Researcher: The target is an ADF-H domain-containing protein from Emiliania huxleyi, possibly a single domain of it, and the binder is a 79-residue minibinder.

Target sequence: MYMADEVLGYKMADGMSAAIKSFQLRGSSGDAMVIRIVHSSDELQIEESCKGLSSIEDLAEKIEDAIEPRYLLFIHKQSHTDGRVSYPIAFVVFMPPNVPASLKMMYTRLVPALVEKFRVAKQFSLSDPEDLTTEWLEEKLAGR

Starting design: VSYRFRMLLAIFQFRLSRLRAIVDAGDAGPRTRARYERTARRYRRFRRENAGAPLDEETERALALFEYYLERLRRRLAQ

Predicted structure:
Amino acid sequence: MYMADEVLGYKMADGMSAAIKSFQLRGSSGDAMVIRIVHSSDELQIEESCKGLSSIEDLAEKIEDAIEPRYLLFIHKQSHTDGRVSYPIAFVVFMPPNVPASLKMMYTRLVPALVEKFRVAKQFSLSDPEDLTTEWLEEKLAGR
Amino acid sequence: VSYRFRMLLAIFQFRLSRLRAIVDAGDAGPRTRARYERTARRYRRFRRENAGAPLDEETERALALFEYYLERLRRRLAQ
């Protein structure tokens, strides 16, 4: 059986690769994606696509009740001291407390390949949506 | 109780422990108070949405203990 768009045995759902490419090439600040693993089919799926969120705190609201991990992509507008503006894609692994070890490993295993697939510089991690703030994000982006 | 219920309770316990650590470190400012109010509001919603769930004694005690500490933290923040 041929399986396209796989990451370590997990396939991307139909249209997901095209959606991620569009997000990378044509996305605007405040655009976001919430991505999950669907265990029953060994698939990565976009759970939600968001457009024009006012801030990353609005993304945090969307995952406040999540009991399982999520991959988050967010386009941030970053102003630099020399006057440049850039639009980095932040890749965040949201890992709520007390998830079973097998589920934690499942999400953690894929991260290096997803960093490459998403064409991001690095990933960030957190366990509490209350920590997903503009201040946190700018600190993380500055301290790479 | 269901798996989702147990996981949400664990998440609330985690969030409360983090709030308590912030207050123990001396931070009772507006951001911390807002964080408390979000946690309390979300916990009340969780209880309403799960009001019919059958509970064993262990779970009932865990909920009572959580609510006790949530109220204690409210009082500390009101000072």

How does the binder sit?

Modeller: Structures and binding effects here are all model predictions, so experiments could show something different. The binder's first two helices face an acidic surface. On helix 1, Y3, R4, M7, L8, A10, I11 and F14 lie against target loops around I67, P97 and N98, while R15 and R18 reach target D128. On helix 2, R31, R35, R38, R42 and R45 form salt bridges spread over target E64, D65, D128, E130, D131 and E135.

Researcher: Is the effect of R4→A + R31→Y on affinity positive, negative or null?

Modeller: Strongly negative, by prediction. Binder R4 hydrogen-bonds to the backbone of target D65 and rests against I67, while R31 pairs with target E135. The variant removes both charges and has no reliable pose, so either loss could be responsible.

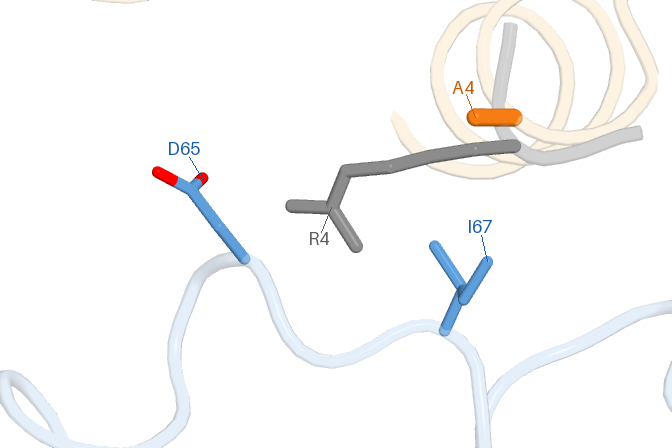
R4→A beside target D65 and I67, with the old side chain gray, the new one orange and target residues blue. The close-ups each come from a single predicted structure, whose polar contacts are dashed; a bond that most other predictions lack is treated as absent in the text.

Researcher: What does L8→A + R35→K do to binding?

Modeller: Predicted binding becomes much weaker, with no dependable placement. Binder L8 touches target I67, and R35 bridges target D128 and D131 while leaning on E130. Alanine offers less nonpolar surface, and lysine keeps the charge without arginine's broad hydrogen-bonding tip. Either might matter.

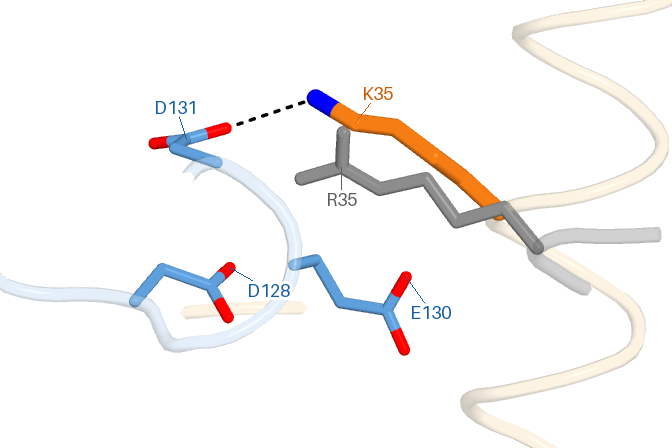
R35→K with target D128, E130 and D131.

Researcher: Does Y3→D + R4→Y retain less affinity than the starting design?

Modeller: Yes, far less is predicted, and the pose is uncertain. Both original residues touch target I67, and R4 also bonds to the D65 backbone. Adding a negative charge while removing a positive one plausibly suits this acidic surface poorly.

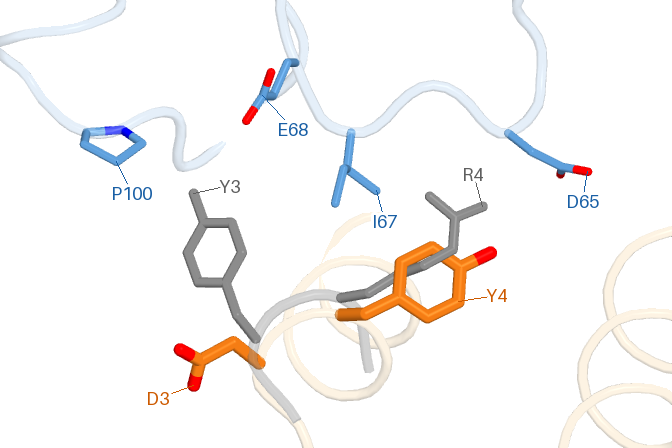
Y3→D + R4→Y near target D65, I67, E68 and P100.

Researcher: Give me a call on M7→Q + T39→Q: keep, cut or indifferent?

Modeller: Keep; predicted binding improves. Binder M7 lies against target I67, N98 and V99. Q7 keeps the I67 contact and hydrogen-bonds to both the backbone and side chain of N98. On helix 2, T39 has no lasting contact, whereas the longer Q39 hydrogen-bonds to target E130. Both amides find polar partners, so either may contribute. This variant becomes the current lead.

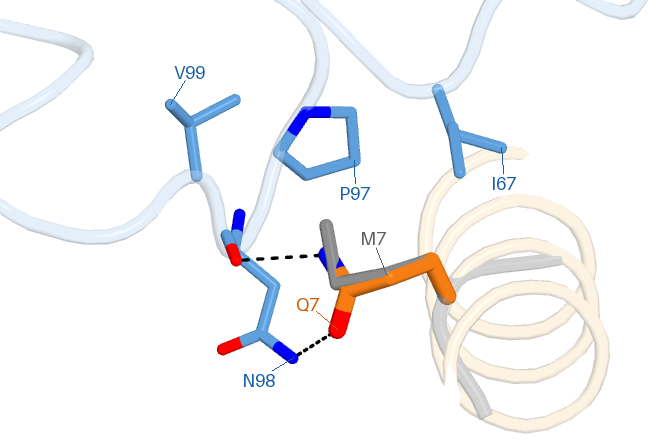
M7→Q among target I67, P97, N98 and V99.

Researcher: Predict the consequence of R15→Y + Q39→H for target engagement.

Modeller: Probably much weaker engagement, with no trustworthy pose. Binder R15 links the backbone of target E64 to the D128 carboxylate and touches P129. Tyrosine cannot form that salt bridge, and histidine may not reproduce Q39's hydrogen bond to target E130.

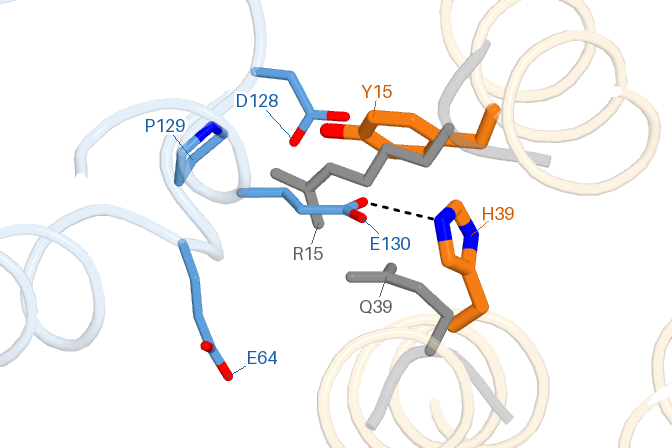
R15→Y + Q39→H with target E64, D128, P129 and E130.

Researcher: Does F14→V + R15→Y help or hurt?

Modeller: It hurts predicted binding badly, and the placement is again unresolved. Binder F14 covers target P97, S127 and D128, a span valine may be too small for. R15→Y now appears in two poor variants, which casts suspicion on it without isolating it.

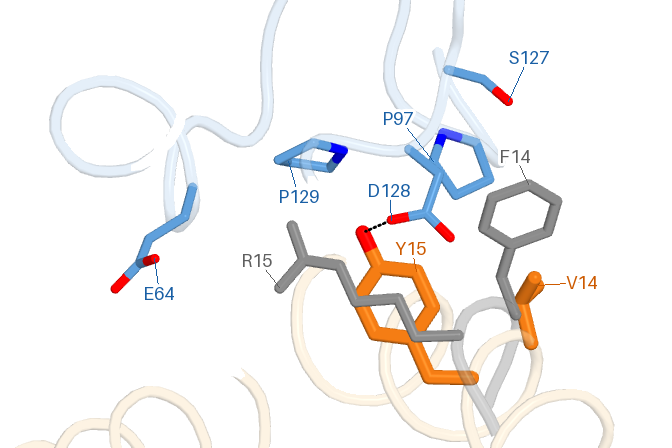
F14→V + R15→Y near target E64, P97, S127, D128 and P129.

Researcher: Is R15→P + R45→E positive, negative or null for affinity?

Modeller: Strongly negative in the prediction, with no credible pose. Proline removes binder R15's links to target E64 and D128 and may disrupt helix 1. Glutamate replaces R45's salt bridge to target D65 with a like charge, which could repel it.

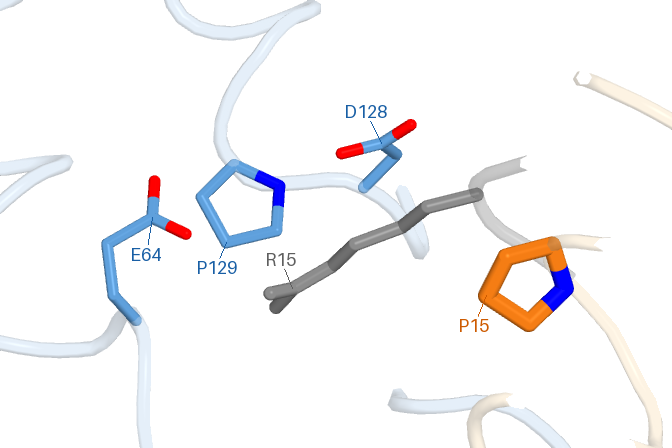
R15→P, laid onto the earlier design's pose, with target E64, D128 and P129.

Researcher: What consequence does R18→K + R38→H have for binding?

Modeller: Modelled binding becomes weaker. Binder K18 keeps the salt bridges to target D128 and D131, but H38 gives up the one to E130 and simply touches E64. Binder R42 also trades E130 for D65, while R4 loses its backbone bond and R15 leaves P129. Reduced charge pairing at target E130 is a plausible cause.

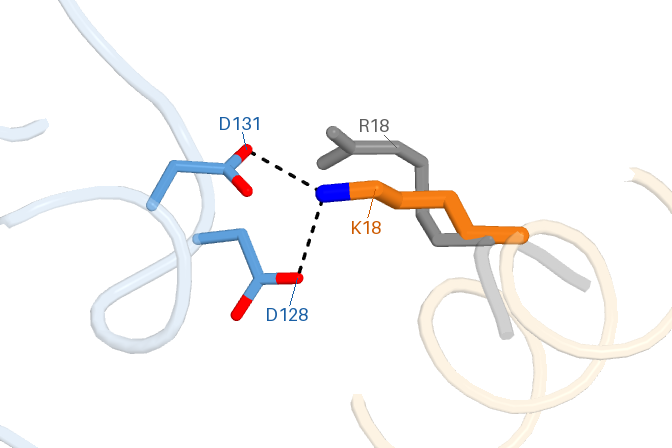
R18→K facing target D128 and D131.

Researcher: Does Q13→R + E57→A retain less affinity than the current lead?

Modeller: No, it is predicted to hold more, and becomes the current lead. Neither binder position, 13 on helix 1 or 57 on helix 3, touches the target consistently before or after, so contacts don't explain the gain. Both mutations make the binder more positive, which might favor an acidic partner.

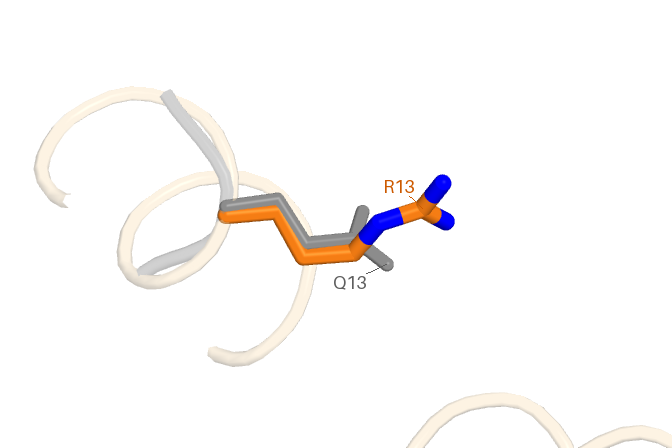
Q13→R, with no target residue close enough to be drawn.

Researcher: Keep, cut or indifferent on F14→H + R45→K?

Modeller: Cut; predicted binding worsens. Binder H14 stays against target P97 and hydrogen-bonds to S127, but loses phenylalanine's contact with D128. The shorter K45 keeps none of R45's salt bridges to target E64 and D65, and R4's backbone bond goes too. Charge alone may be insufficient at position 45.

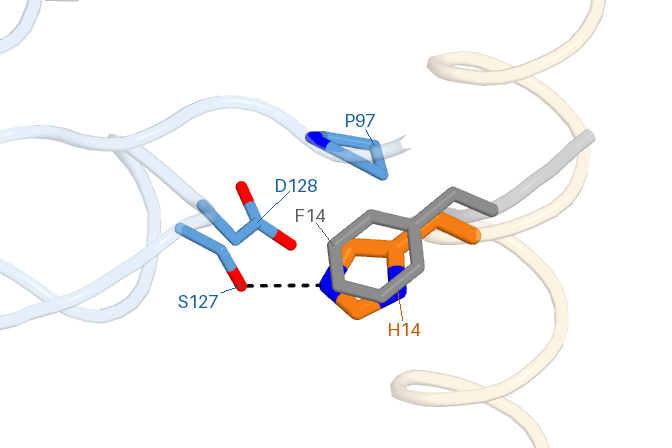
F14→H beside target P97, S127 and D128.

Researcher: What do you predict for engagement with F14→H + T59→V?

Modeller: Probably much weaker engagement. Here binder H14 touches target P97 and D128 without a hydrogen bond, and position 59 on helix 3 stays clear of the target. R4 loses its bond to the D65 backbone, and R15 its contact with P129. These modest changes don't readily explain so large a drop.

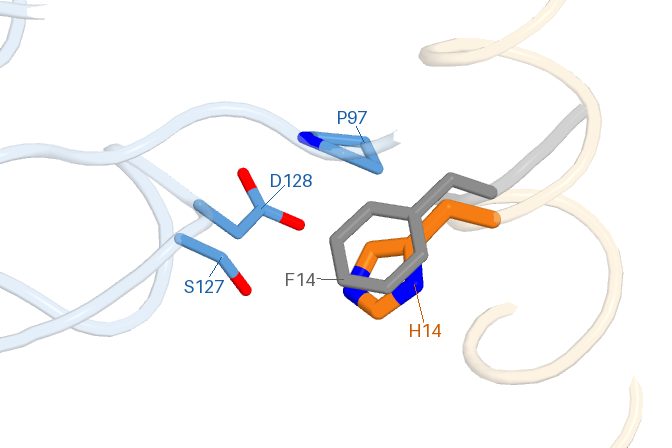
F14→H with target P97, S127 and D128.

Researcher: Does Q7→F + R45→F help or hurt?

Modeller: It is expected to hurt severely, and no pose is convincing. Phenylalanine side chains can supply neither binder Q7's hydrogen bonds to target N98 nor R45's salt bridges to E64 and D65. Both sites probably prefer polar partners.

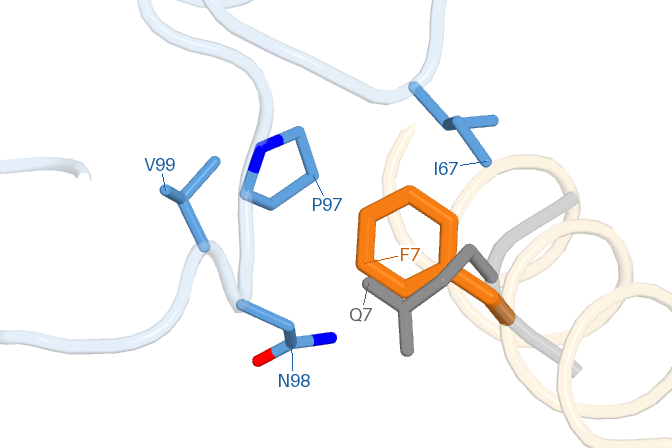
Q7→F among target I67, P97, N98 and V99.

Researcher: Is the effect of F14→H + R35→Y positive, negative or null?

Modeller: Positive for predicted affinity, making this the current lead. Binder H14 leaves target P97 and S127 and hydrogen-bonds to D128. Y35 gives up the salt bridges to D128 and D131 but still lies against E130. Elsewhere, binder Y3 moves from target I67 to P100 and hydrogen-bonds to E68, and Q7 nestles against N98, while R4 loses its backbone bond and R15 its bridge to D128.

F14→H accompanies losses with other partners, so its value seems to depend on context. Perhaps removing R35 frees D128 for the histidine, but R35→Y is never tested alone.

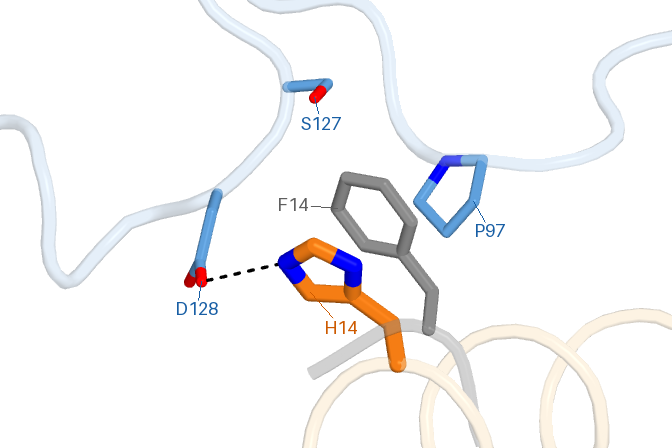
F14→H near target P97, S127 and D128.

Researcher: What happens to binding with R4→L + R31→F?

Modeller: Predicted binding becomes much weaker. Binder L4 still touches target I67, but F31 has nothing to replace the salt bridge to E135. H14 regains P97, while Q7 loses part of its hold on N98. As with R4→A + R31→Y, lost positive charge may contribute at either position.

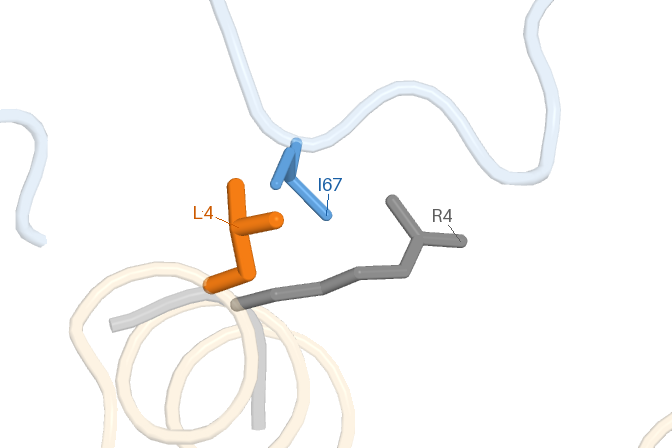
R4→L against target I67.

Researcher: Does R18→H + R38→Y retain less affinity than the current lead?

Modeller: Yes, much less by prediction, and it has no well-defined pose. Binder R18 pairs with target D128 and D131, and R38 with E130. Mostly neutral rings probably serve these carboxylates poorly. The milder loss with R18→K + R38→H, which keeps a charge at 18, fits that reading.

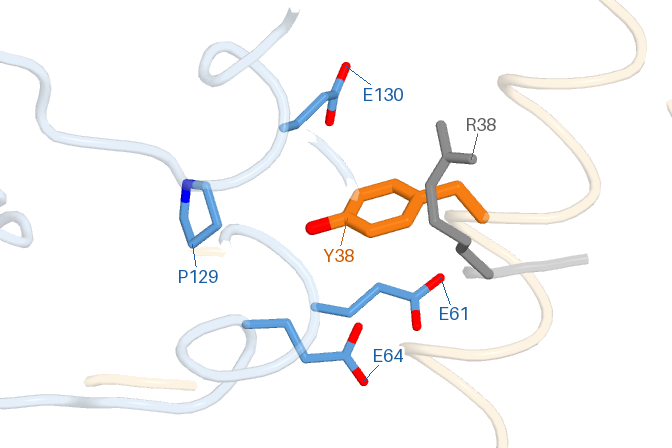
R38→Y near target E61, E64, P129 and E130.

Researcher: What's your call on Y3→F + Y35→W?

Modeller: Cut; modelled binding worsens sharply, leaving the placement in doubt. Binder Y3 sits against target P100 and hydrogen-bonds to E68, and phenylalanine lacks its hydroxyl. Tryptophan may be too bulky where Y35 meets target E130. The effects can't be separated.

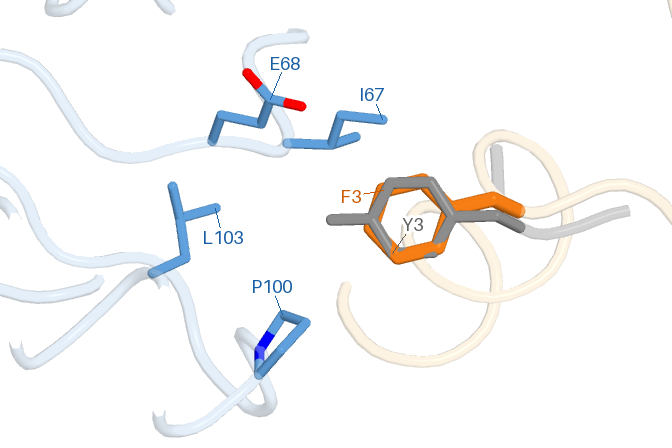
Y3→F with target I67, E68, P100 and L103.

Researcher: Predict target engagement for R42→Y + R45→K.

Modeller: Probably far weaker, and the binder shifts. Binder R42 bridges target E64 and E130, whereas Y42 merely touches D65. K45 again loses the bridges to E64 and D65. Q7 swaps target N98 for the backbones of I67 and P97, and I11 reaches P96. The two arginines may help hold the binder in register.

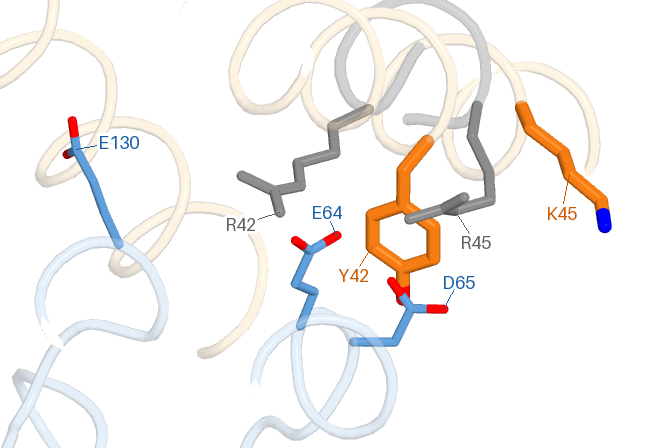
R42→Y + R45→K facing target E64, D65 and E130.

Researcher: Does A10→R + H14→I help or hurt?

Modeller: It hurts considerably in the prediction. Binder R10 touches target N98 as alanine does, with no new salt bridge. I14 rests on P97 and loses the hydrogen bond to D128. Y3 returns from E68 and P100 to I67, Q7 loses its bond to the N98 side chain, and L8 picks up D65. The lost hydrogen bonds may outweigh the added positive charge.

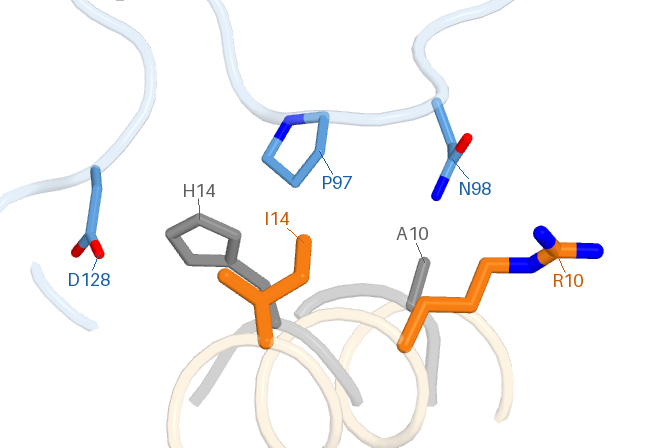
A10→R + H14→I near target P97, N98 and D128.

Researcher: Which design is best overall?

Modeller: The one carrying M7→Q + T39→Q, Q13→R + E57→A and F14→H + R35→Y. Its predicted binding is far better than the start's, and its interface is modelled with confidence.

Final design: VSYRFRQLLAIFRHRLSRLRAIVDAGDAGPRTRAYYERQARRYRRFRRENAGAPLDAETERALALFEYYLERLRRRLAQ

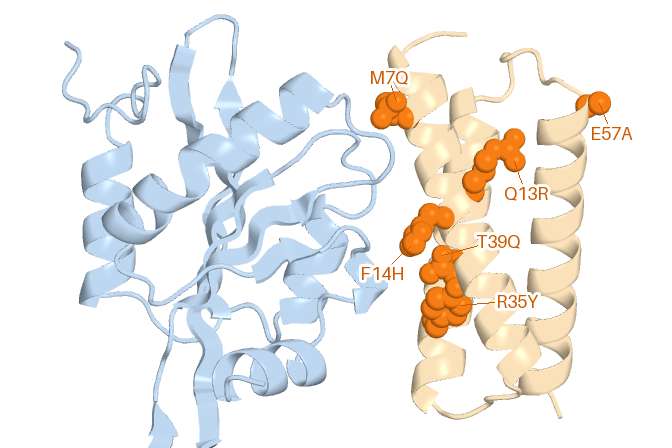
The final complex, with the target pale blue, the binder pale orange and side chains that differ from the start as orange spheres.

Researcher: What does this target want from a binder?

Modeller: The predictions favor a positive binder with well-placed hydrogen bonds, though paired mutations leave individual contributions uncertain. On helix 1, binder R4, L8 and I11 cover target I67, with a small A10 beside N98. Polar side chains flank them: Y3 for target E68, Q7 for N98, and H14 for D128, the last favored only alongside Y35.

Arginines serve the acidic patches: binder R15, R41, R42 and R45 around target E64 and D65, R18 at D128 and D131, R31 at E135, and R38 at E130, joined there by Y35 and Q39.

The predictions argue against adding acidic residues to this face, putting proline in helix 1, or replacing Q7 or H14 with nonpolar side chains. They also disfavor most swaps of interface arginines for neutral residues, position 35 being the exception, and even lysine appears a poor substitute at 45.